Student: The target is acylphosphatase from Katanobacteria: MKCVKCIVSGKVQGVGFRWSVKHEADTLKIKGYAENLSDGSVEILACGDNGNIEKIMEWLNKGGPMFAKIGNVRLHEVSLDQMPDTFETR

The starting nanobody, numbered sequentially along its chain, is: QVQLQESGGGLVQPGGSLRLSCAASGRTFGIVVMSWFRQAPGKEREFVATAYWEDGRTFYADSVQGRFTVSRDNAKNTVYLQMNSLKPEDTAVYYCAIGDRVSSSGKENYWGQGTQVTVSS

The predicted pose of the binder on its target:
Amino acid sequence: MKCVKCIVSGKVQGVGFRWSVKHEADTLKIKGYAENLSDGSVEILACGDNGNIEKIMEWLNKGGPMFAKIGNVRLHEVSLDQMPDTFETR
Amino acid sequence: QVQLQESGGGLVQPGGSLRLSCAASGRTFGIVVMSWFRQAPGKEREFVATAYWEDGRTFYADSVQGRFTVSRDNAKNTVYLQMNSLKPEDTAVYYCAIGDRVSSSGKENYWGQGTQVTVSS
């Protein structure tokens, strides 16, 4: 189990990106959120099994959702006192 | 190469229903996903609903929860958006979009012209 937070830039708002991330996260039993930021990027918190975190990050690095154009993905591991129990879009 | 034809928009009273259609024609390598988006005047385009082609998964924005249903007709390469219990807030131009795999490693997105939905007394 680990948590990562990442900021995804590019053409990622208005294209169903957060919902697509939620769909992948639910399939991989990943919890957290995807949130639109005011600068046009999306912040993702992803908590789950280490292997499944690697899978969703690989998916993003290979272009992610069909309608998004991902420019840059910056991530770091985070420690949370309480794990999320759902994946939300914000 | 791929053409999307939306239809079914119009003027409807609050509480009414409309069914939008989006037909894909032309050369496709393999449709992966078909989605509906909408854009109201003065607002950013927003996601409405998605149908994944391979496994039939569907997903909806919270704002249309329980009121909209996406479905598909594989024989016609057509996706439908059934919109029930319409509200004035649903007034927008509705766009169909598809994600198509044009090669083993490539992808393309195609967008329709949009169809106007107006919900007004």
């Amino acid at each position: 189990m680990k948590c990562v937070k990442c900021i995804v830039s590019g053409k990622v708002q208005g294209v169903g990106f957060r919902w697509s991330v939620k769909h992948e996260a639910d399939t991989l039993k990943i919890k957290g959120y995807a949130e639109n930021l005011s600068d046009g990027s999306v912040e993702i918190l992803a908590c789950g099994d280490n292997g499944n975190i690697e899978k969703i990050m690989e998916w993003l690095n290979k272009g992610g959702p069909m309608f998004a154009k991902i420019g840059n993905v910056r991530l770091h591991e985070v420690s949370l006192d309480q794990m999320p129990d759902t994946f939300e879009t914000r | 190469q791929v053409q999307l034809q939306e239809s079914g928009g119009g003027l409807v009273q609050p509480g009414g229903s409309l069914r939008l259609s989006c037909a894909a024609s032309g050369r496709t390598f393999g449709i992966v996903v078909m989605s509906w988006f909408r854009q109201a005047p003065g607002k950013e385009r927003e996601f409405v609903a998605t149908a994944y082609w391979e496994d039939g998964r569907t997903f909806y924005a919270d704002s249309v929860q329980g009121r909209f249903t996406v479905s598909r007709d594989n024989a016609k390469n057509t996706v439908y958006l059934q919109m029930n219990s319409l509200k004035p807030e649903d007034t927008a131009v509705y766009y169909c979009a598809i994600g198509d795999r044009v090669s083993s490693s490539g992808k393309e997105n195609y967008w329709g012209q949009g169809t106007q939905v107006t919900v007004s007394s």

Tutor: All the structures and binding outcomes here are computed predictions, with no affinity measurements behind them.

Student: The first design changes the binder's CDR3 with G99M/N109M. Gly99 grazes the target's Met66 and Phe67, while Asn109 hydrogen-bonds to the Met66 backbone and rests against Phe67. Does G99M/N109M make a better binder?

Tutor: No, a worse one is predicted, with no reliable pose. Methionine cannot make asparagine's side-chain hydrogen bond, and it may crowd the space at 99. Either could be responsible.

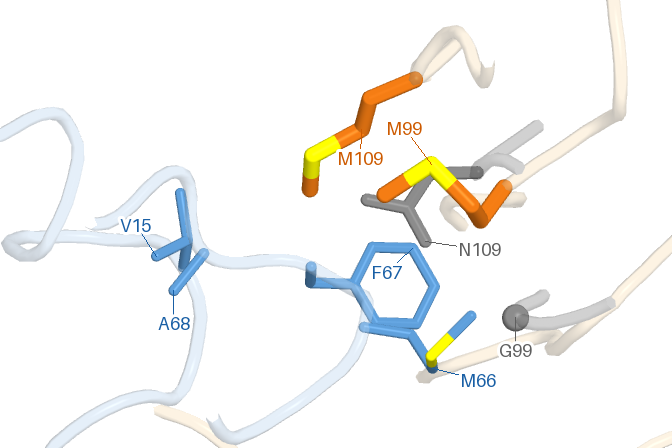
G99M/N109M near target Val15, Met66, Phe67 and Ala68, with old side chains gray, new ones orange and target residues blue. These views use one predicted model apiece and draw its polar contacts as dashes; the discussion ignores those that don't recur across predictions.

Student: Binder Lys107, in CDR3, hydrogen-bonds to the backbone of target Gly63 and Pro65 and lies against Met66. If K107Y/N109P were adopted, also replacing Asn109 beside Phe67, would it be worth keeping?

Tutor: No, predicted binding declines, and the placement is uncertain. Lysine's flexible, charged tip suits backbone carbonyls, which tyrosine may struggle to reach. Proline also removes a donor and constrains the binder's loop.

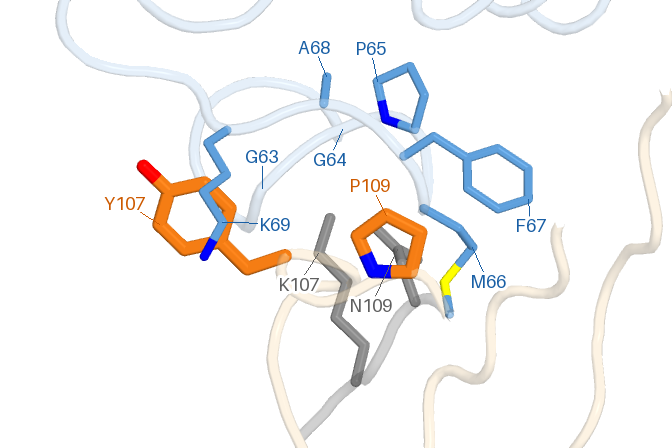
K107Y/N109P laid onto the earlier pose, beside target Gly63 through Lys69.

Student: Binder Val33 in CDR1 contacts target Met66 and Phe67, and Thr58 in CDR2 brushes target His23. Should V33W/T58L bind worse than the baseline?

Tutor: Yes, it is predicted to be worse, and no convincing complex emerges. Tryptophan may be too large for valine's space, though T58L could contribute.

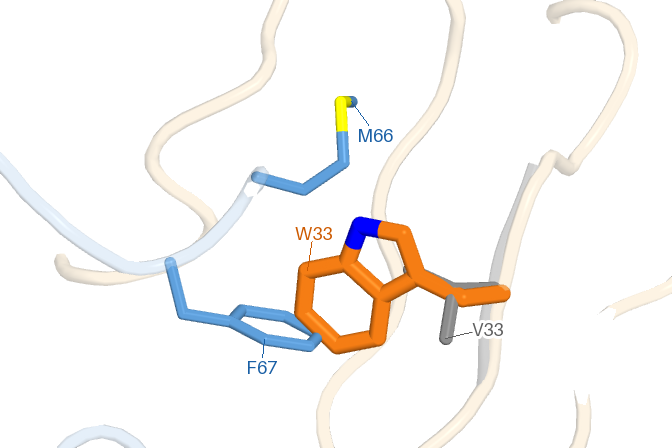
V33W laid onto the earlier pose, beside target Met66 and Phe67.

Student: Binder Tyr52 in CDR2 only skims target His23, as Gly99 does Met66 and Phe67. Would ordering Y52N/G99P give me a better binder?

Tutor: No, a worse one by prediction, with its pose unresolved. Glycine permits backbone shapes that proline forbids, so CDR3 may be distorted. The lost ring at 52 is not separately tested.

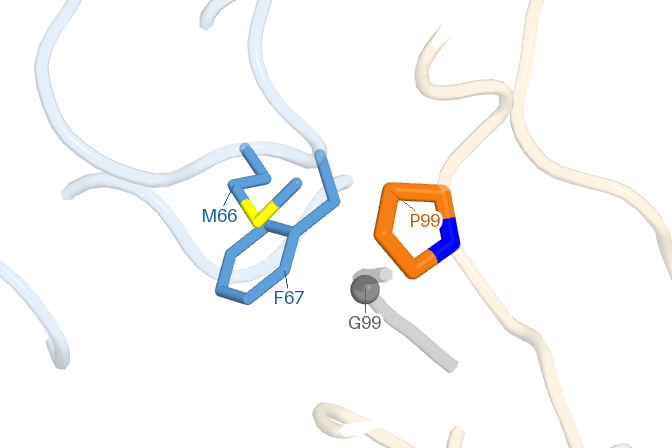
G99P beside target Met66 and Phe67.

Student: Binder Phe59 in CDR2 lies against Trp19 and His23 on a target helix, and Asn109 bonds to the Met66 backbone. True or false: F59L/N109D would favor binding.

Tutor: False; predicted binding is essentially unaffected. Leu59 retains both contacts, suggesting that a nonaromatic hydrophobe can serve. Asp109 loses the hydrogen bond but stays against target Phe67, which binder Phe37 now touches too. That bond seems dispensable here. The starting design remains the baseline.

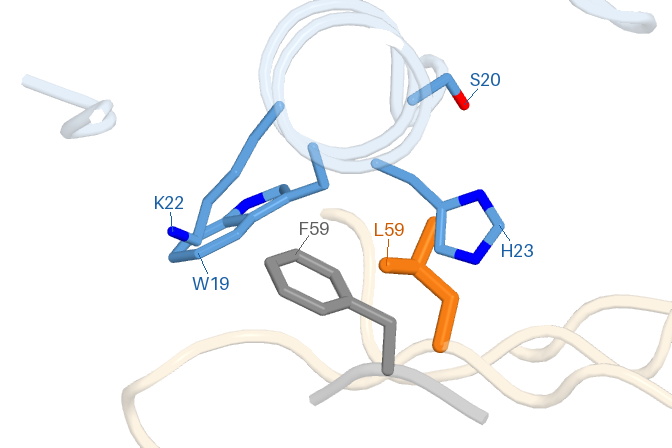
F59L beside target Trp19, Ser20, Lys22 and His23.

Student: In the binder's CDR3, Asp100 has slight contact with target Met66, and Lys107 bonds to the Gly63 and Pro65 backbone. Should D100L/K107R be considered a gain-of-binding variant?

Tutor: Yes, it gains predicted binding and becomes the baseline. Arg107 keeps lysine's contacts, adds a hydrogen bond to the target's Gly64 backbone and presses against Gly63. Binder Phe37 also reaches Phe67. Arginine's broad guanidinium group can donate to several carbonyls at once, a plausible explanation. Leu100 still only grazes Met66, but neither change is tested alone.

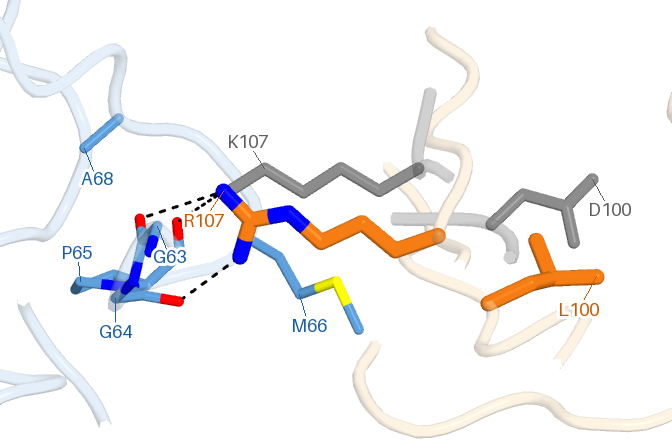
D100L/K107R beside target Gly63, Gly64, Pro65, Met66 and Ala68.

Student: In this baseline, binder Tyr52 rests on target His23, and Phe59 on Trp19, Lys22 and His23. Does Y52T/F59Y make a better binder?

Tutor: No, it is predicted to be no different. Thr52 has no lasting contact. Tyr59 hydrogen-bonds to target Ser20 and keeps His23, but leaves Trp19 and Lys22. Binder Arg57 and Asn109 lose hydrogen bonds to Thr27 and Met66, and binder Arg45 approaches the like-charged target Lys11. The new bond may simply offset these costs.

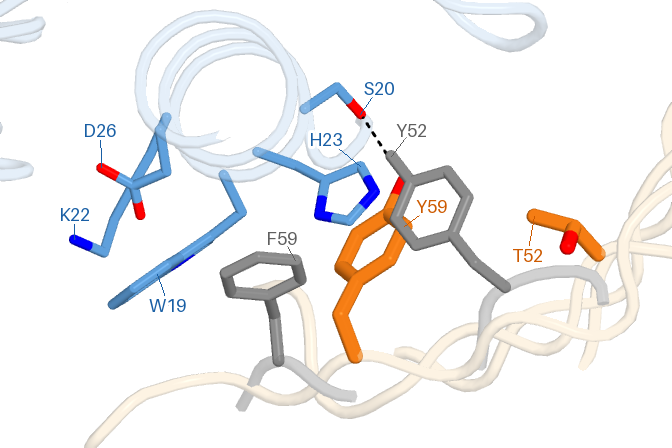
Y52T/F59Y beside target Trp19, Ser20, Lys22, His23 and Asp26.

Student: Binder Val33 sits against target Met66 and Phe67, and Tyr52 against His23. If V33I/Y52N were adopted, would it be worth keeping?

Tutor: Not especially; computed binding barely changes. Ile33 holds valine's contacts, so a small extension seems tolerated, while Asn52 has no stable partner. The binder's framework gains contacts with target Gly14 and Gly16, but binder Val32 loses Met66 and Phe59 loses Lys22. Since Y52N is tolerated here, proline looks the likelier problem in Y52N/G99P.

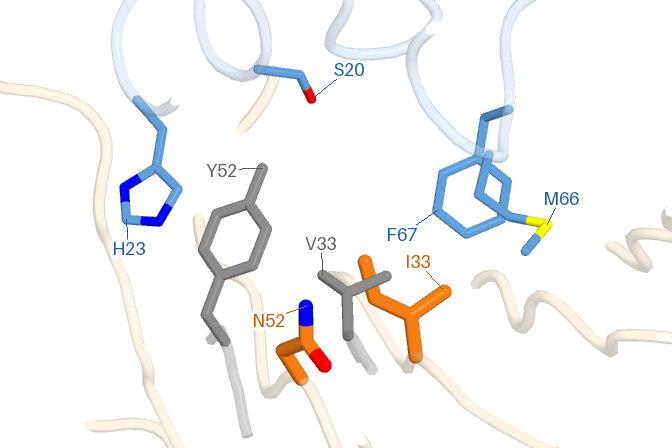
V33I/Y52N beside target Ser20, His23, Met66 and Phe67.

Student: Binder Arg57 in CDR2 leans on target His23 and hydrogen-bonds to Thr27, while Gly99 lies just beside Met66 and Phe67. Should R57K/G99M bind worse than the baseline?

Tutor: Yes, the prediction is worse, with no trustworthy pose. Lysine preserves the charge but lacks arginine's flat tip. Still, every design replacing Gly99 has declined, so suspicion falls more on methionine.

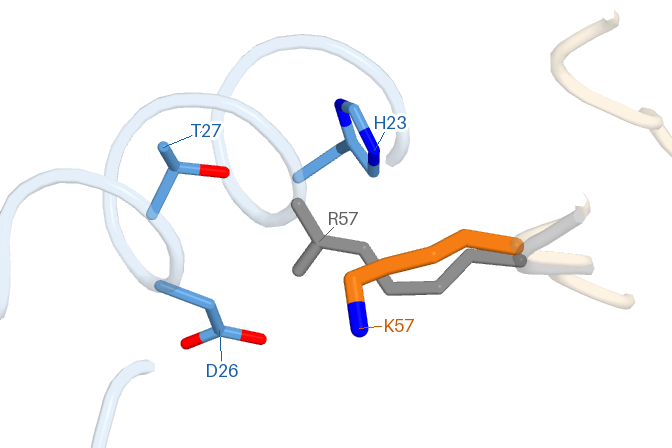
R57K laid onto the earlier pose, beside target His23, Asp26 and Thr27.

Student: Binder Arg107 bonds along the target backbone from Gly63 to Pro65, and Val33 touches Met66 and Phe67. Would ordering V33L/R107Y give me a better binder?

Tutor: No, a far worse one is predicted, without a settled pose. Tyrosine's hydroxyl probably cannot replace arginine's hydrogen bonds. Leucine branches differently from valine and isoleucine, so it may also fit poorly.

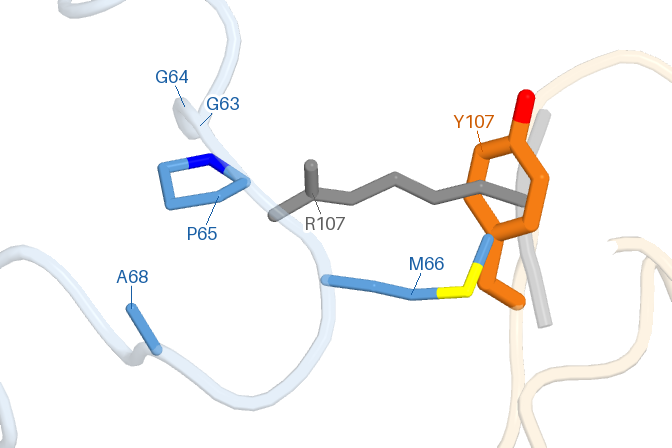
R107Y beside target Gly63, Gly64, Pro65, Met66 and Ala68.

Student: Binder Ala97, at the base of CDR3, contacts target Phe67, and Arg107 holds the neighboring loop backbone. True or false: A97W/R107W would favor binding.

Tutor: False; it is expected to disfavor binding greatly, and the model cannot place it with confidence. Trp97 may occupy room that Phe67 needs, while Trp107 gives up the charge and most of the hydrogen-bond donors.

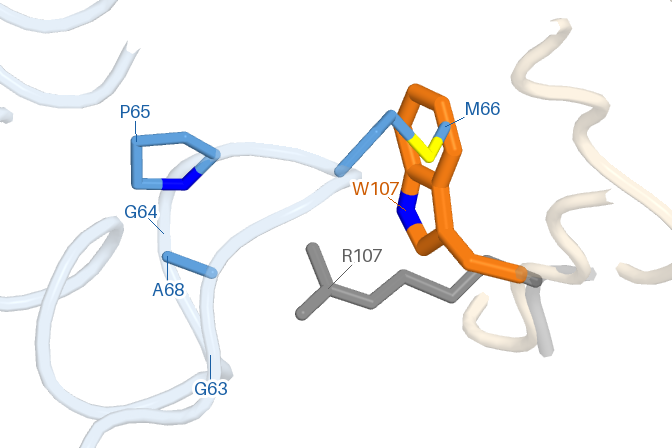
R107W laid onto the earlier pose, beside target Gly63, Gly64, Pro65, Met66 and Ala68.

Student: Binder Arg57 engages target His23 and Thr27, and Arg107 engages Gly63 through Met66. Should R57S/R107Y be considered a gain-of-binding variant?

Tutor: No, it loses predicted binding and has no dependable pose. Both arginines go together, but the result fits the pattern of aromatic residues at 107 accompanying a decline.

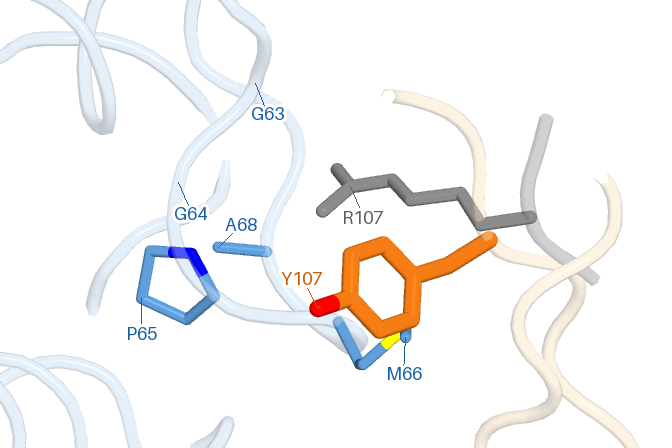
R107Y laid onto the earlier pose, beside target Gly63, Gly64, Pro65, Met66 and Ala68.

Student: Take binder Arg57 again, against target His23 and Thr27, with Gly99 skimming Met66 and Phe67. Does R57Y/G99M make a better binder?

Tutor: No, a worse one in the model, and the binder shifts. Tyr57 lands on target Trp19, Met99 touches Met66, and binder Glu44 forms a salt bridge with target Lys11. Meanwhile, binder Val32 loses Met66, Val33 loses Phe67 and Phe37 loses Val15. The new contacts apparently fail to make up for the original fit.

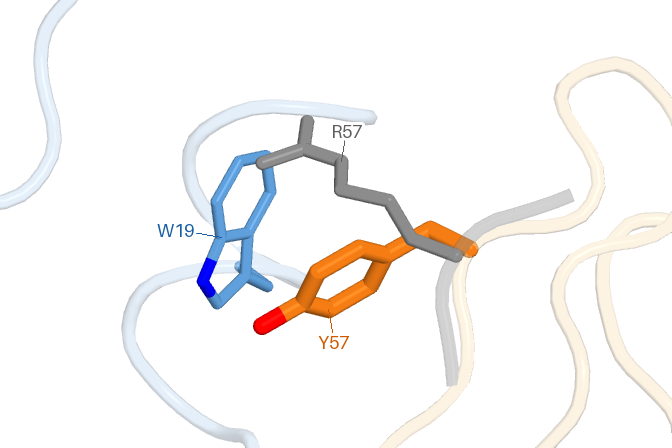
R57Y beside target Trp19, with the old binder laid onto the new pose.

Student: Binder Tyr52 contacts target His23, and Gly99 sits at the edge of Met66 and Phe67. If Y52L/G99K were adopted, would it be worth keeping?

Tutor: No, predicted binding declines sharply, leaving the pose in doubt. Position 52 has tolerated smaller residues, so I suspect Lys99, which would bring bulk and charge next to hydrophobic side chains.

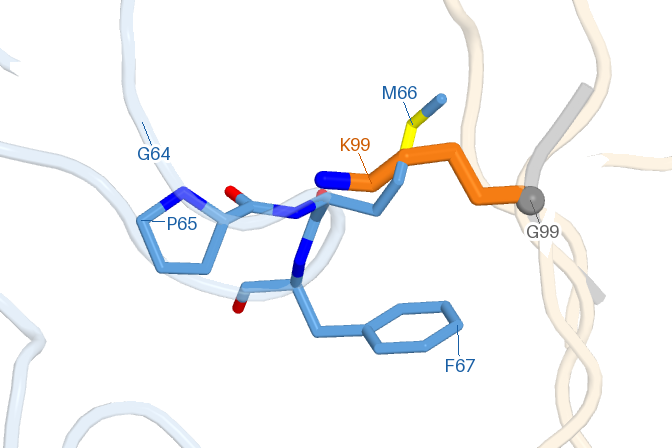
G99K laid onto the earlier pose, beside target Gly64, Pro65, Met66 and Phe67.

Student: Binder Val33 and Ala97 both touch target Phe67, and Val33 also touches Met66. Should V33Y/A97V bind worse than the baseline?

Tutor: Yes, far worse by prediction, with no clear binding arrangement. Both changes add bulk around the same target ring, so crowding is a reasonable guess.

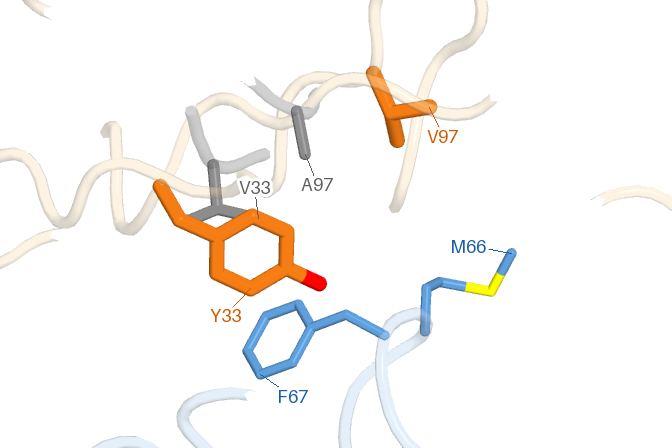
V33Y/A97V beside target Met66 and Phe67.

Student: Binder Phe59 covers target Trp19, Lys22 and His23, whereas Gly99 hardly reaches Met66 and Phe67. Would ordering F59N/G99W give me a better binder?

Tutor: No, a much worse one is expected, and its position is uncertain. Asparagine lacks the nonpolar surface shared by phenylalanine, leucine and tyrosine, and tryptophan puts the largest side chain where there was none. Both could hurt.

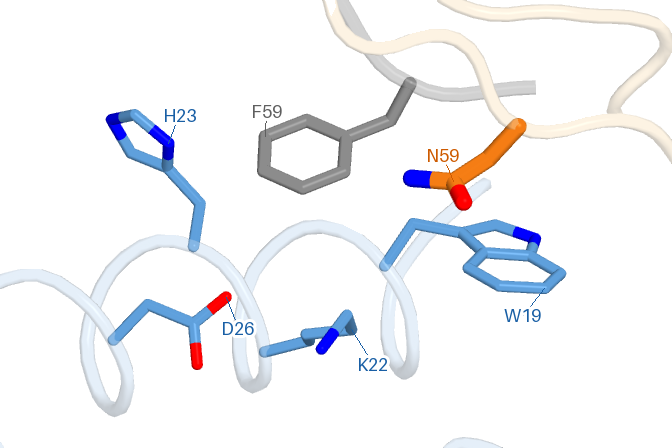
F59N beside target Trp19, Lys22, His23 and Asp26.

Student: Binder Ile98 in CDR3 brushes target Phe67, and Tyr52 rests on His23. True or false: Y52T/I98F would favor binding.

Tutor: False; modelled binding stays about the same. Phe98 still only brushes Phe67, so its ring seems to add little, and Thr52 makes no consistent contact. Small gains at target Gly16 and Trp19 accompany losses at Lys22 and His23.

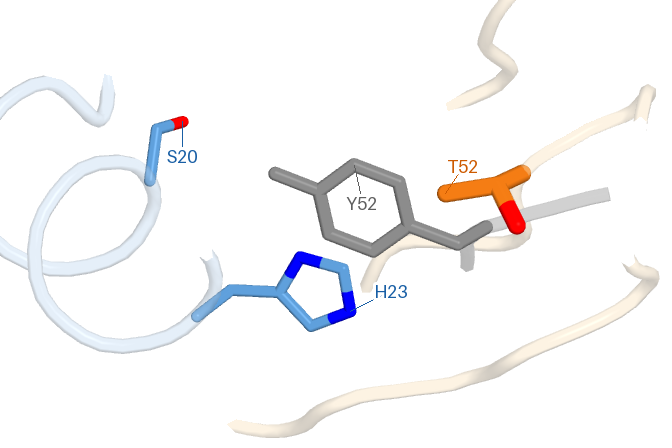
Y52T beside target Ser20 and His23.

Student: In the binder's CDR2, Asp55 hydrogen-bonds to target His23, while Arg57 touches His23 and bonds to Thr27. Should D55L/R57S be considered a gain-of-binding variant?

Tutor: No, predicted binding is neutral. Leu55 has no steady partner and Ser57 scarcely reaches His23. Binder Phe59 trades Lys22 for Ser20, and binder Asp62 meets Trp19. These polar bonds appear expendable, which points toward R107Y as the main trouble in R57S/R107Y.

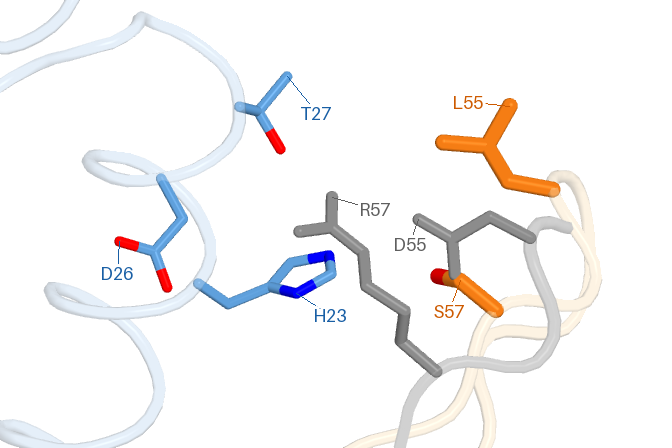
D55L/R57S beside target His23, Asp26 and Thr27.

Student: Binder Met34 in CDR1 has no sustained target contact, and Tyr52 lies against target His23. Does M34R/Y52F make a better binder?

Tutor: Yes, a far better one is predicted, and both changes are kept. Phe52 touches Ser20 as well as His23, while Arg34 stays out of contact. Binder Phe47 gains target Val15, and Asp55 settles against His23. However, binder Arg57 loses its Thr27 bond and nears the like-charged Lys22, and Asn109 loses its Met66 bond. Dropping the hydroxyl may seat the ring better, or Arg34 may act indirectly. The contacts do not explain so large a gain.

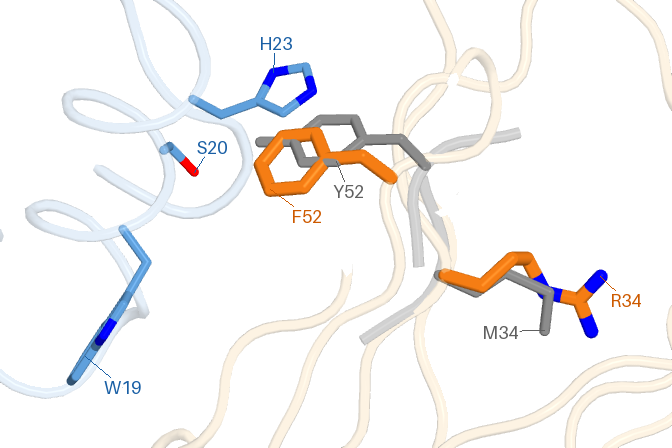
M34R/Y52F near target Trp19, Ser20 and His23.

Student: Which design is best overall?

Tutor: The one carrying M34R/Y52F/D100L/K107R. It is predicted to bind far better than the start, with moderate confidence in its interface. Its sequence is: QVQLQESGGGLVQPGGSLRLSCAASGRTFGIVVRSWFRQAPGKEREFVATAFWEDGRTFYADSVQGRFTVSRDNAKNTVYLQMNSLKPEDTAVYYCAIGLRVSSSGRENYWGQGTQVTVSS

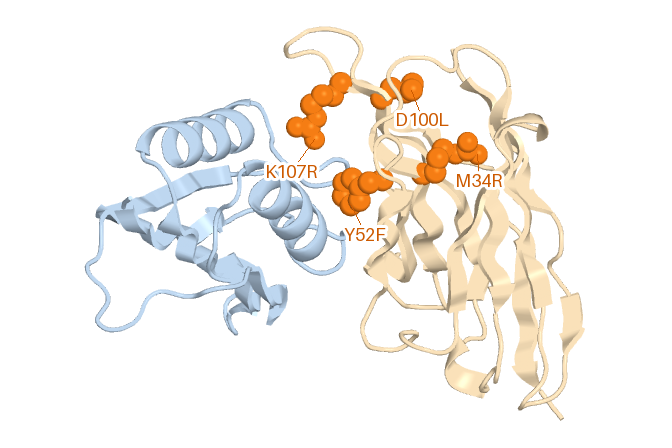
The whole final complex, with the target pale blue, the binder pale orange and side chains that differ from the start as orange spheres.

Student: What does this target want from a binder?

Tutor: The predictions favor hydrogen-bond donors along the target backbone from Lys62 to Pro65, supplied here by binder Arg107. Around target Met66 and Phe67, they favor a close fit from compact residues: valine or isoleucine at binder 33, alanine at 97 and glycine at 99, supported by Val32, Ser35, Phe37, Asn109 and Trp111.

On the target helix bearing Trp19, Ser20 and His23, they favor nonpolar surface, with phenylalanine at binder 52 and a ring or leucine at 59. Binder Phe47 covers Trp19 and the Gly14 to Gly16 loop. Binder Asp55 bonds to His23 and Arg57 forms a salt bridge with Asp26, though that pair was replaceable in an earlier baseline. Arg34 and Leu100 are retained without a clear role of their own.

The predictions argue against aromatics at binder 107, large rings at 33, extra bulk at 97 and replacing Gly99. Because every change came paired with another, these preferences remain inferences, strongest where the pattern recurs.